Substitutions in a minibinder directed at SpoVG

The binder covered a surface of strands, loops and part of a helix on the putative septation protein SpoVG from Onion yellows phytoplasma. This surface combined exposed phenylalanine and isoleucine side chains with several arginines.

Target sequence: MKVTDVKIRKINGESRLRGVSSITFENQFVVNDIRIIEGERGIFIAMPSRKTSKGNFRDIAHPINSETRQLIENCIKTKYQDLLDNPPQEEDFSQNSEN

Starting binder sequence: GVDEIDIVVAGVLVRMVLLDPDEPDAWAAVAYPANGKDKDGGRYYTAERFVDEDTNTITATVYDKNDNVVATATVNLDDPSDYTATEYDAYGNQ

Modelled complex:
Amino acid sequence: MKVTDVKIRKINGESRLRGVSSITFENQFVVNDIRIIEGERGIFIAMPSRKTSKGNFRDIAHPINSETRQLIENCIKTKYQDLLDNPPQEEDFSQNSEN
Amino acid sequence: GVDEIDIVVAGVLVRMVLLDPDEPDAWAAVAYPANGKDKDGGRYYTAERFVDEDTNTITATVYDKNDNVVATATVNLDDPSDYTATEYDAYGNQ
């Protein structure tokens, strides 16, 4: 199974949330709302979750083996580090959208 | 206030982080094998979490890849050293 795209929206602020990612597999399937989180031991990746009717939060999309987990985490961490090392230009996005 | 909790229970590292200090239930939780890998080529765990605002506690429930509960941990957010943890065998027994 191949990762064919990774997109990251960096989040600036006082929280430990550093970005939200999407990952595309085989140019066919996307998982959104993957969270990039700054902890004391460095960045870790949390899969999207939803609050259940009981009030618990549970992952709604996730790997089921360590190989796939490592693939997802490495792809996102690599892209995230690349964005830190090579910030986007002030960009062709409109400054008029104000971020 | 407490904004990051790392607990090892049943050989699983459970990490929980508060993502928004203004929202008491805005936590993320992940679970990893505590030694970085396990004997079956890397076990996978998920962590379900629940914040109880009445008691100011957070509870993590750790599932294996087959949705069996392997551990729970409840942490007092007013005193994180005051926590309880329970381990379960393959049949859900303590």

All structures and outcomes were computational predictions, assessed at the interface, and none was measured. Each trial made its substitutions in the best design so far.

1. Arg49→His altered a residue in binder strand 4 that lay against target Phe57 and hydrogen-bonded with it, backbone to backbone. The variant was predicted to engage the target more tightly than the starting design and was carried forward. Histidine kept both interactions, while binder Leu19 gained contact with target Arg35. A compact, largely neutral ring may have suited this basic surface better than a cation.

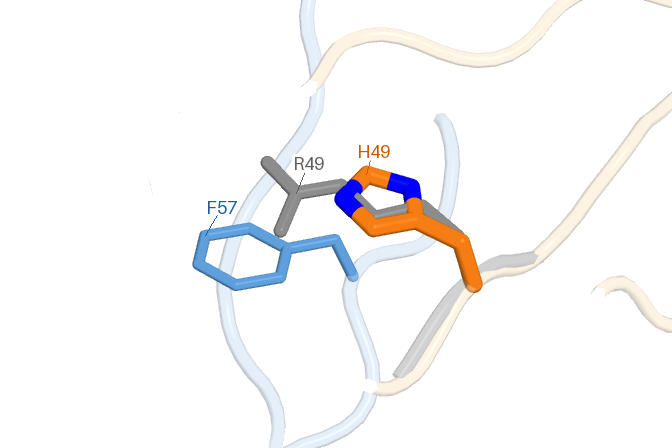
Arg49→His beside target Phe57, with the old side chain in gray, the new one in orange and the target in blue. Here and below, any dashes link polar atoms that lie close in one sampled model; the text goes by what most predictions agree on, which may be fewer bonds.

2. His49→Lys replaced the ring resting on target Phe57 with a flexible, charged chain. The computed effect was unfavorable for binding, and histidine stayed. Lysine held the same local contacts, but the hydrogen bond from binder Tyr32 to target Glu73 was among those lost elsewhere. The return of positive charge was a plausible cause.

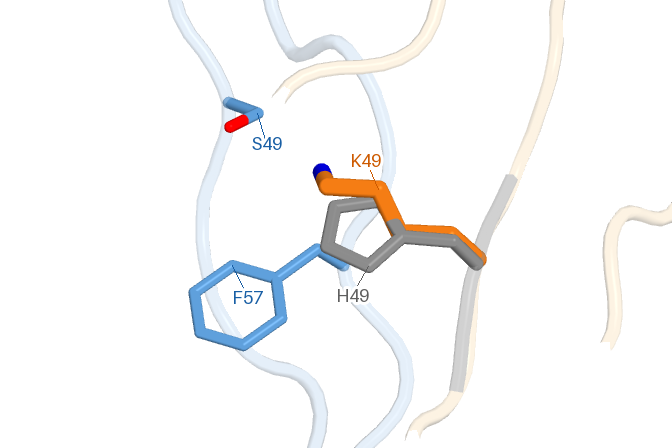
His49→Lys with target Ser49 and Phe57.

3. Asp3→Trp and Gly42→Asn changed loop residues that formed, respectively, a salt bridge with target Arg16 and a backbone hydrogen bond with target Ser66. The pair was expected to make binding no different and was not kept. Trp3 lay against Arg16 without the salt bridge, and Asn42 only grazed the target. New hydrogen bonds from binder Asp38 and Gly41 may have offset the losses.

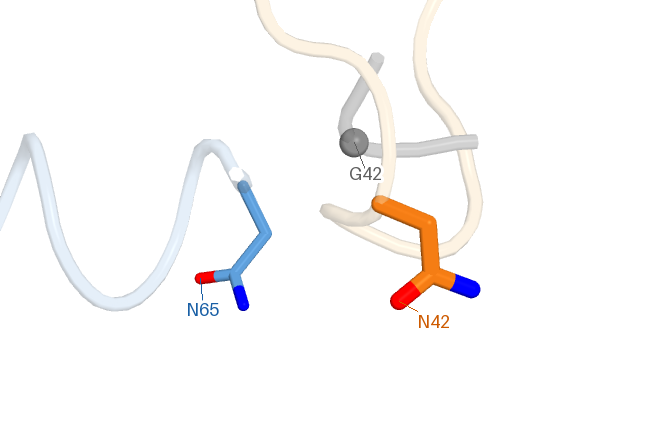
Gly42→Asn near target Asn65, with the old binder superimposed on the new pose.

4. Ala28→Leu enlarged a strand 3 residue lying just within reach of target Arg35, Ile37 and Ala46. Predicted binding was impaired, and alanine was retained. Leucine met Ile37, but binder Leu19 lost contact with Arg35, suggesting that the added bulk disturbed neighboring packing.

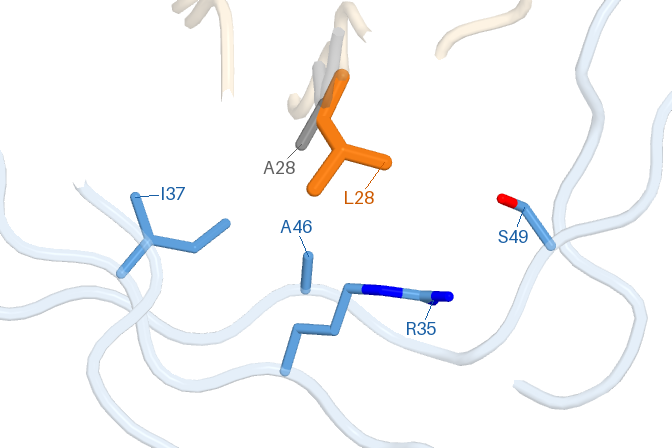
Ala28→Leu among target Arg35, Ile37, Ala46 and Ser49.

5. Tyr44→Glu replaced a loop aromatic that lay across target His62, Pro63, Ile64, Asn65 and Arg69. In a word, the prediction was neutral, and tyrosine stayed. Glutamate gave up His62 but kept the other partners and formed a salt bridge with Arg69, which perhaps compensated for the missing ring.

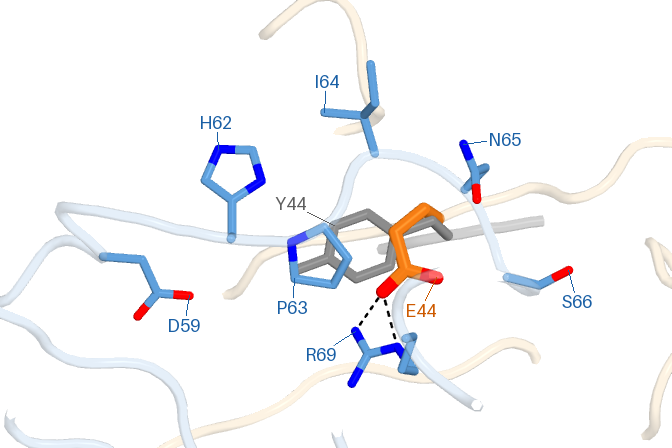
Tyr44→Glu with target residues including His62, Pro63, Ile64, Asn65 and Arg69.

6. Phe50→Thr shortened a strand 4 side chain that covered target Gly55 and Asn56. This binder was predicted to engage the target less tightly than the best design so far and was discarded. Threonine hydrogen-bonded to both residues but no longer packed against Gly55, and binder Asp25 lost its salt bridge to target Lys51. Hydrogen bonds, which compete with water, probably did not repay these losses.

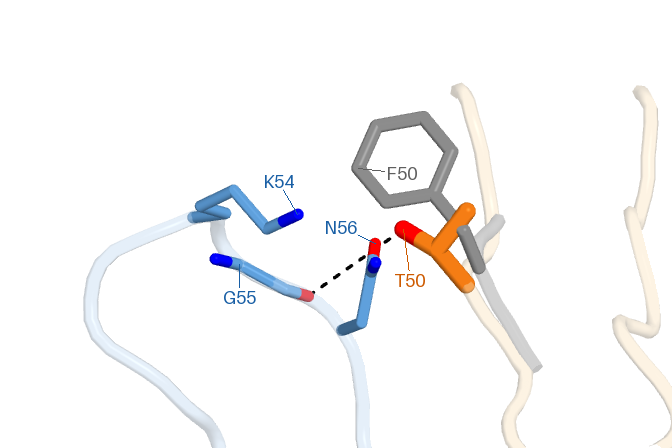
Phe50→Thr beside target Lys54, Gly55 and Asn56.

7. His49→Ala reduced the side chain facing target Phe57 to a methyl group. The computed effect was strongly unfavorable, and histidine was kept. Alanine scarcely reached the target, and even the backbone hydrogen bond disappeared. Side-chain packing at this position may therefore have helped hold the two backbones together.

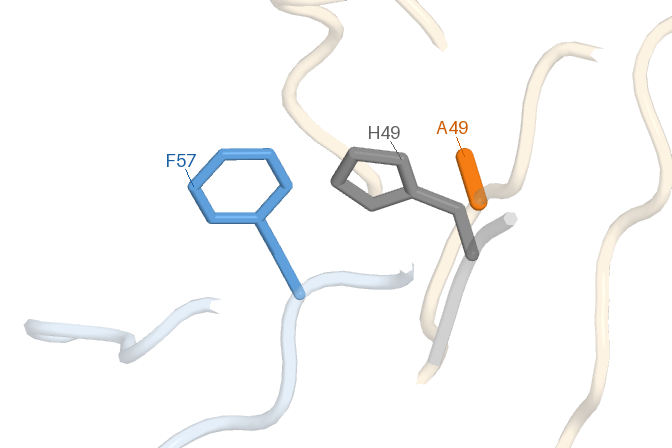
His49→Ala opposite target Phe57.

8. Glu48→Leu put a hydrocarbon in place of the strand 4 carboxylate that touched and hydrogen-bonded to target Asn56. The substitution was expected to make binding much weaker and was dropped. Leu48 made a backbone hydrogen bond with target Phe57 but lost Asn56, and links to target Lys51 and Arg69 broke elsewhere. The site appeared to need a polar partner, possibly an acidic one given nearby target Arg58.

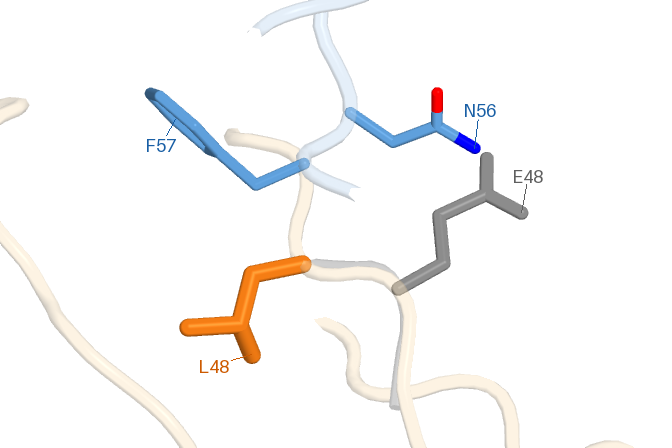
Glu48→Leu with target Asn56 and Phe57, the old binder superimposed on the new pose.

9. Leu18→Trp enlarged a strand 2 residue in marginal contact with target Arg16. Modelled binding was preserved, and leucine stayed. Tryptophan found no consistent partner on the target, which probably explained why its size mattered little.

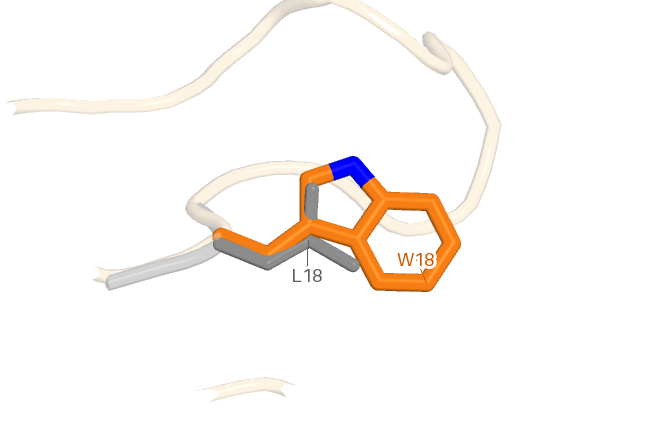
Leu18→Trp, with no target residue close enough to be drawn.

10. Gly42→Tyr, Arg43→Asn and Tyr63→Trp were made together. In the binder loop, Gly42 had bonded to the backbone of target Ser66 and Arg43 had brushed that residue, while Tyr63 in strand 5 had rested on target Arg58. The prediction was, in short, slightly better, and all three were carried forward. Tyr42 and Asn43 made only glancing contacts, Trp63 stayed against Arg58, and binder Glu48 gained a salt bridge to that arginine. The bridge may have helped, but no single substitution could be credited.

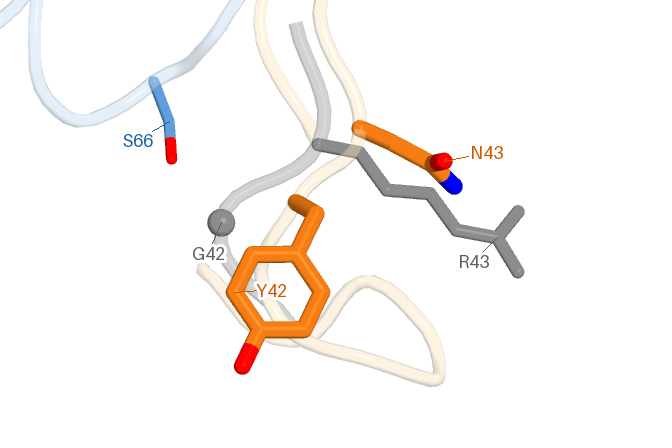
Gly42→Tyr and Arg43→Asn near target Ser66.

11. Asn43→Ala and Trp63→Arg revisited the residues that skimmed target Ser66 and lay on target Arg58. The resulting binder was predicted to engage the target more tightly and became the best design so far. Ala43 formed a backbone hydrogen bond with Ser66, and Arg63 packed against Arg58 despite their like charges. Binder Asp67 replaced Glu48 as the salt-bridge partner of Arg58, and binder Lys65 reached target Ile64. Asp67 may have eased the repulsion, although the two substitutions were not tested separately.

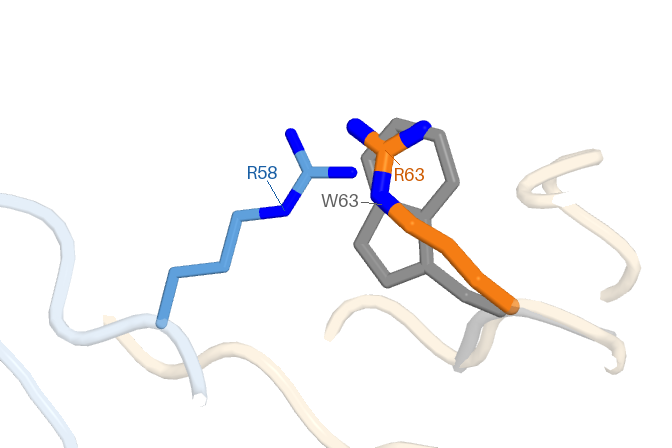
Trp63→Arg beside target Arg58.

12. His49→Arg restored the starting residue where histidine paired with target Phe57. The computed effect was unfavorable, and histidine remained. Arginine preserved the Phe57 contacts but brought its charge close to target Arg35, and binder Asp25 lost contact with Phe57. Repulsion was a reasonable inference, consistent with the earlier lysine result.

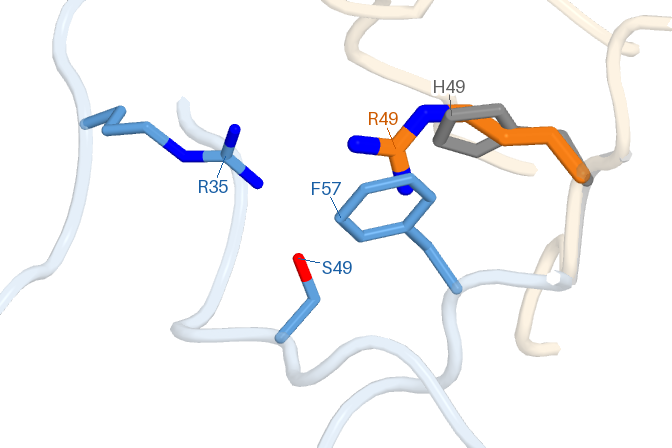
His49→Arg with target Arg35, Ser49 and Phe57.

13. Phe50→Lys exchanged the ring over target Gly55 and Asn56 for a long, charged chain. It was expected to make no appreciable difference to binding and was not adopted. Lysine packed against both residues and hydrogen-bonded to the backbone of target Lys54. Its methylene groups apparently supplied the reach that threonine had lacked.

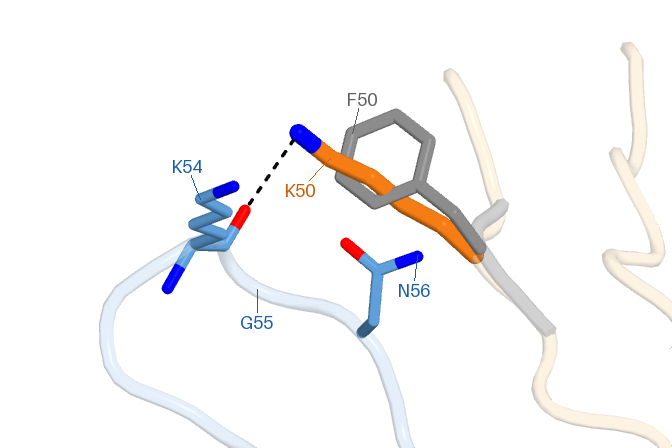
Phe50→Lys beside target Lys54, Gly55 and Asn56.

14. Gly41→Pro altered a loop residue whose backbone hydrogen-bonded to target Ser66. Predicted binding was improved, and proline was carried forward. Pro41 bonded to the backbone of Ser66, while binder Asp38 lost its bond to that serine. These contacts did not clearly explain the gain; proline may have restrained the loop in a suitable shape.

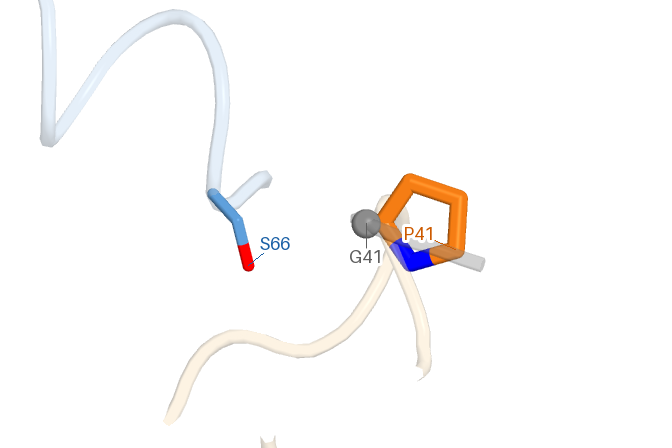
Gly41→Pro next to target Ser66.

15. His49→Arg again replaced the ring against target Phe57, now in the binder containing Pro41. The prediction amounted to slightly worse, and histidine stayed. Arginine kept the local interactions, but binder Asp25 parted from Phe57 and Pro41 lost its bond to target Ser66. No close approach to target Arg35 appeared this time, so direct repulsion was unlikely to be the whole reason for the histidine preference.

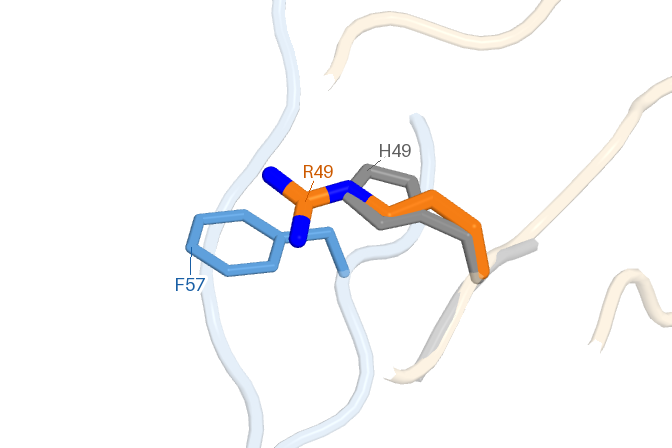
His49→Arg opposite target Phe57.

16. Asp6→Glu lengthened a strand 1 residue that hardly reached target Arg41, and Arg15→Phe changed a strand 2 residue lying on target Phe44. This binder was predicted to engage the target about as tightly as the best design so far, and neither substitution was kept. Glu6 formed a salt bridge with Arg41, and Phe15 touched both Arg41 and Phe44. Why the added contacts brought no benefit was unclear.

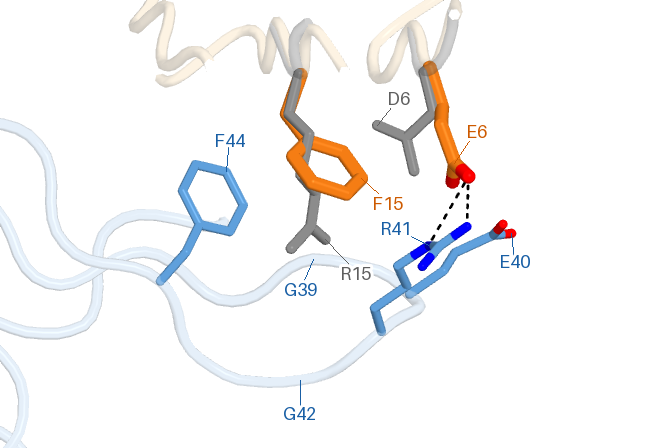
Arg15→Phe and Asp6→Glu with target Gly39, Glu40, Arg41, Gly42 and Phe44.

17. Phe50→Leu put an aliphatic side chain in place of the ring covering target Gly55 and Asn56. The computed effect was neutral, and phenylalanine was retained. Leucine covered both residues, as lysine had, suggesting that this coverage mattered more than aromaticity.

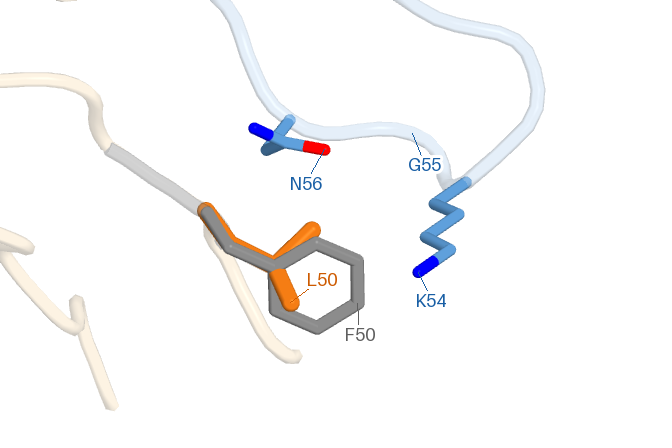
Phe50→Leu beside target Lys54, Gly55 and Asn56.

The best design overall came from trial 14 and differed from the start by Gly41→Pro, Gly42→Tyr, Arg43→Ala, Arg49→His and Tyr63→Arg. Its predicted binding was far better than that of the starting design, and its interface was modelled with confidence.

Final binder sequence: GVDEIDIVVAGVLVRMVLLDPDEPDAWAAVAYPANGKDKDPYAYYTAEHFVDEDTNTITATVRDKNDNVVATATVNLDDPSDYTATEYDAYGNQ

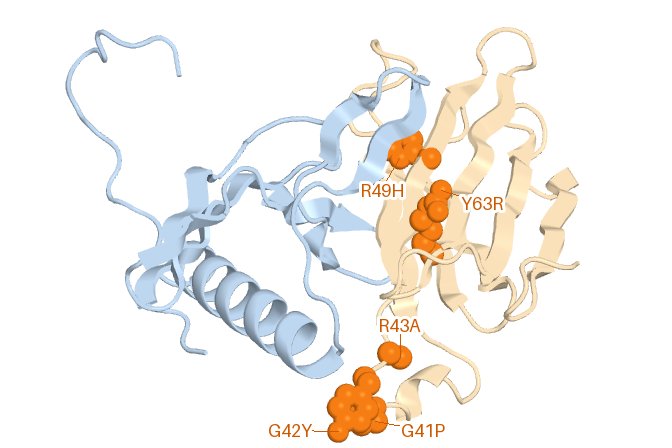
The final complex, with the target in pale blue, the binder in pale orange and the side chains that differ from the start as orange spheres.

The predictions favored a binder whose strand 4 fitted closely against target Gly55 to Arg58. At binder position 48, glutamate hydrogen-bonding to target Asn56 was strongly preferred over leucine. At position 49, histidine against target Phe57 surpassed arginine, lysine and especially alanine. Position 50 accepted phenylalanine, leucine or lysine, each large enough to cover target Gly55 and Asn56. Near target Ser66, the predictions favored binder Pro41, whereas binder Tyr42, Ala43 and the more distant Arg63 were supported only in combinations.

Binder Val17, Leu19 and Val30 covered the hydrophobic patch of target Ile37, Phe44 and Ala46, and acidic binder residues paired with target Arg16, Lys51 and Arg58, although these contacts went largely untested. Binder position 44 accepted either tyrosine or glutamate beside target Arg69. The predictions argued against shrinking positions 49 or 50 to small side chains, placing positive charge at 49, making 48 hydrophobic or crowding position 28, and they did not reliably reward additional contacts alone.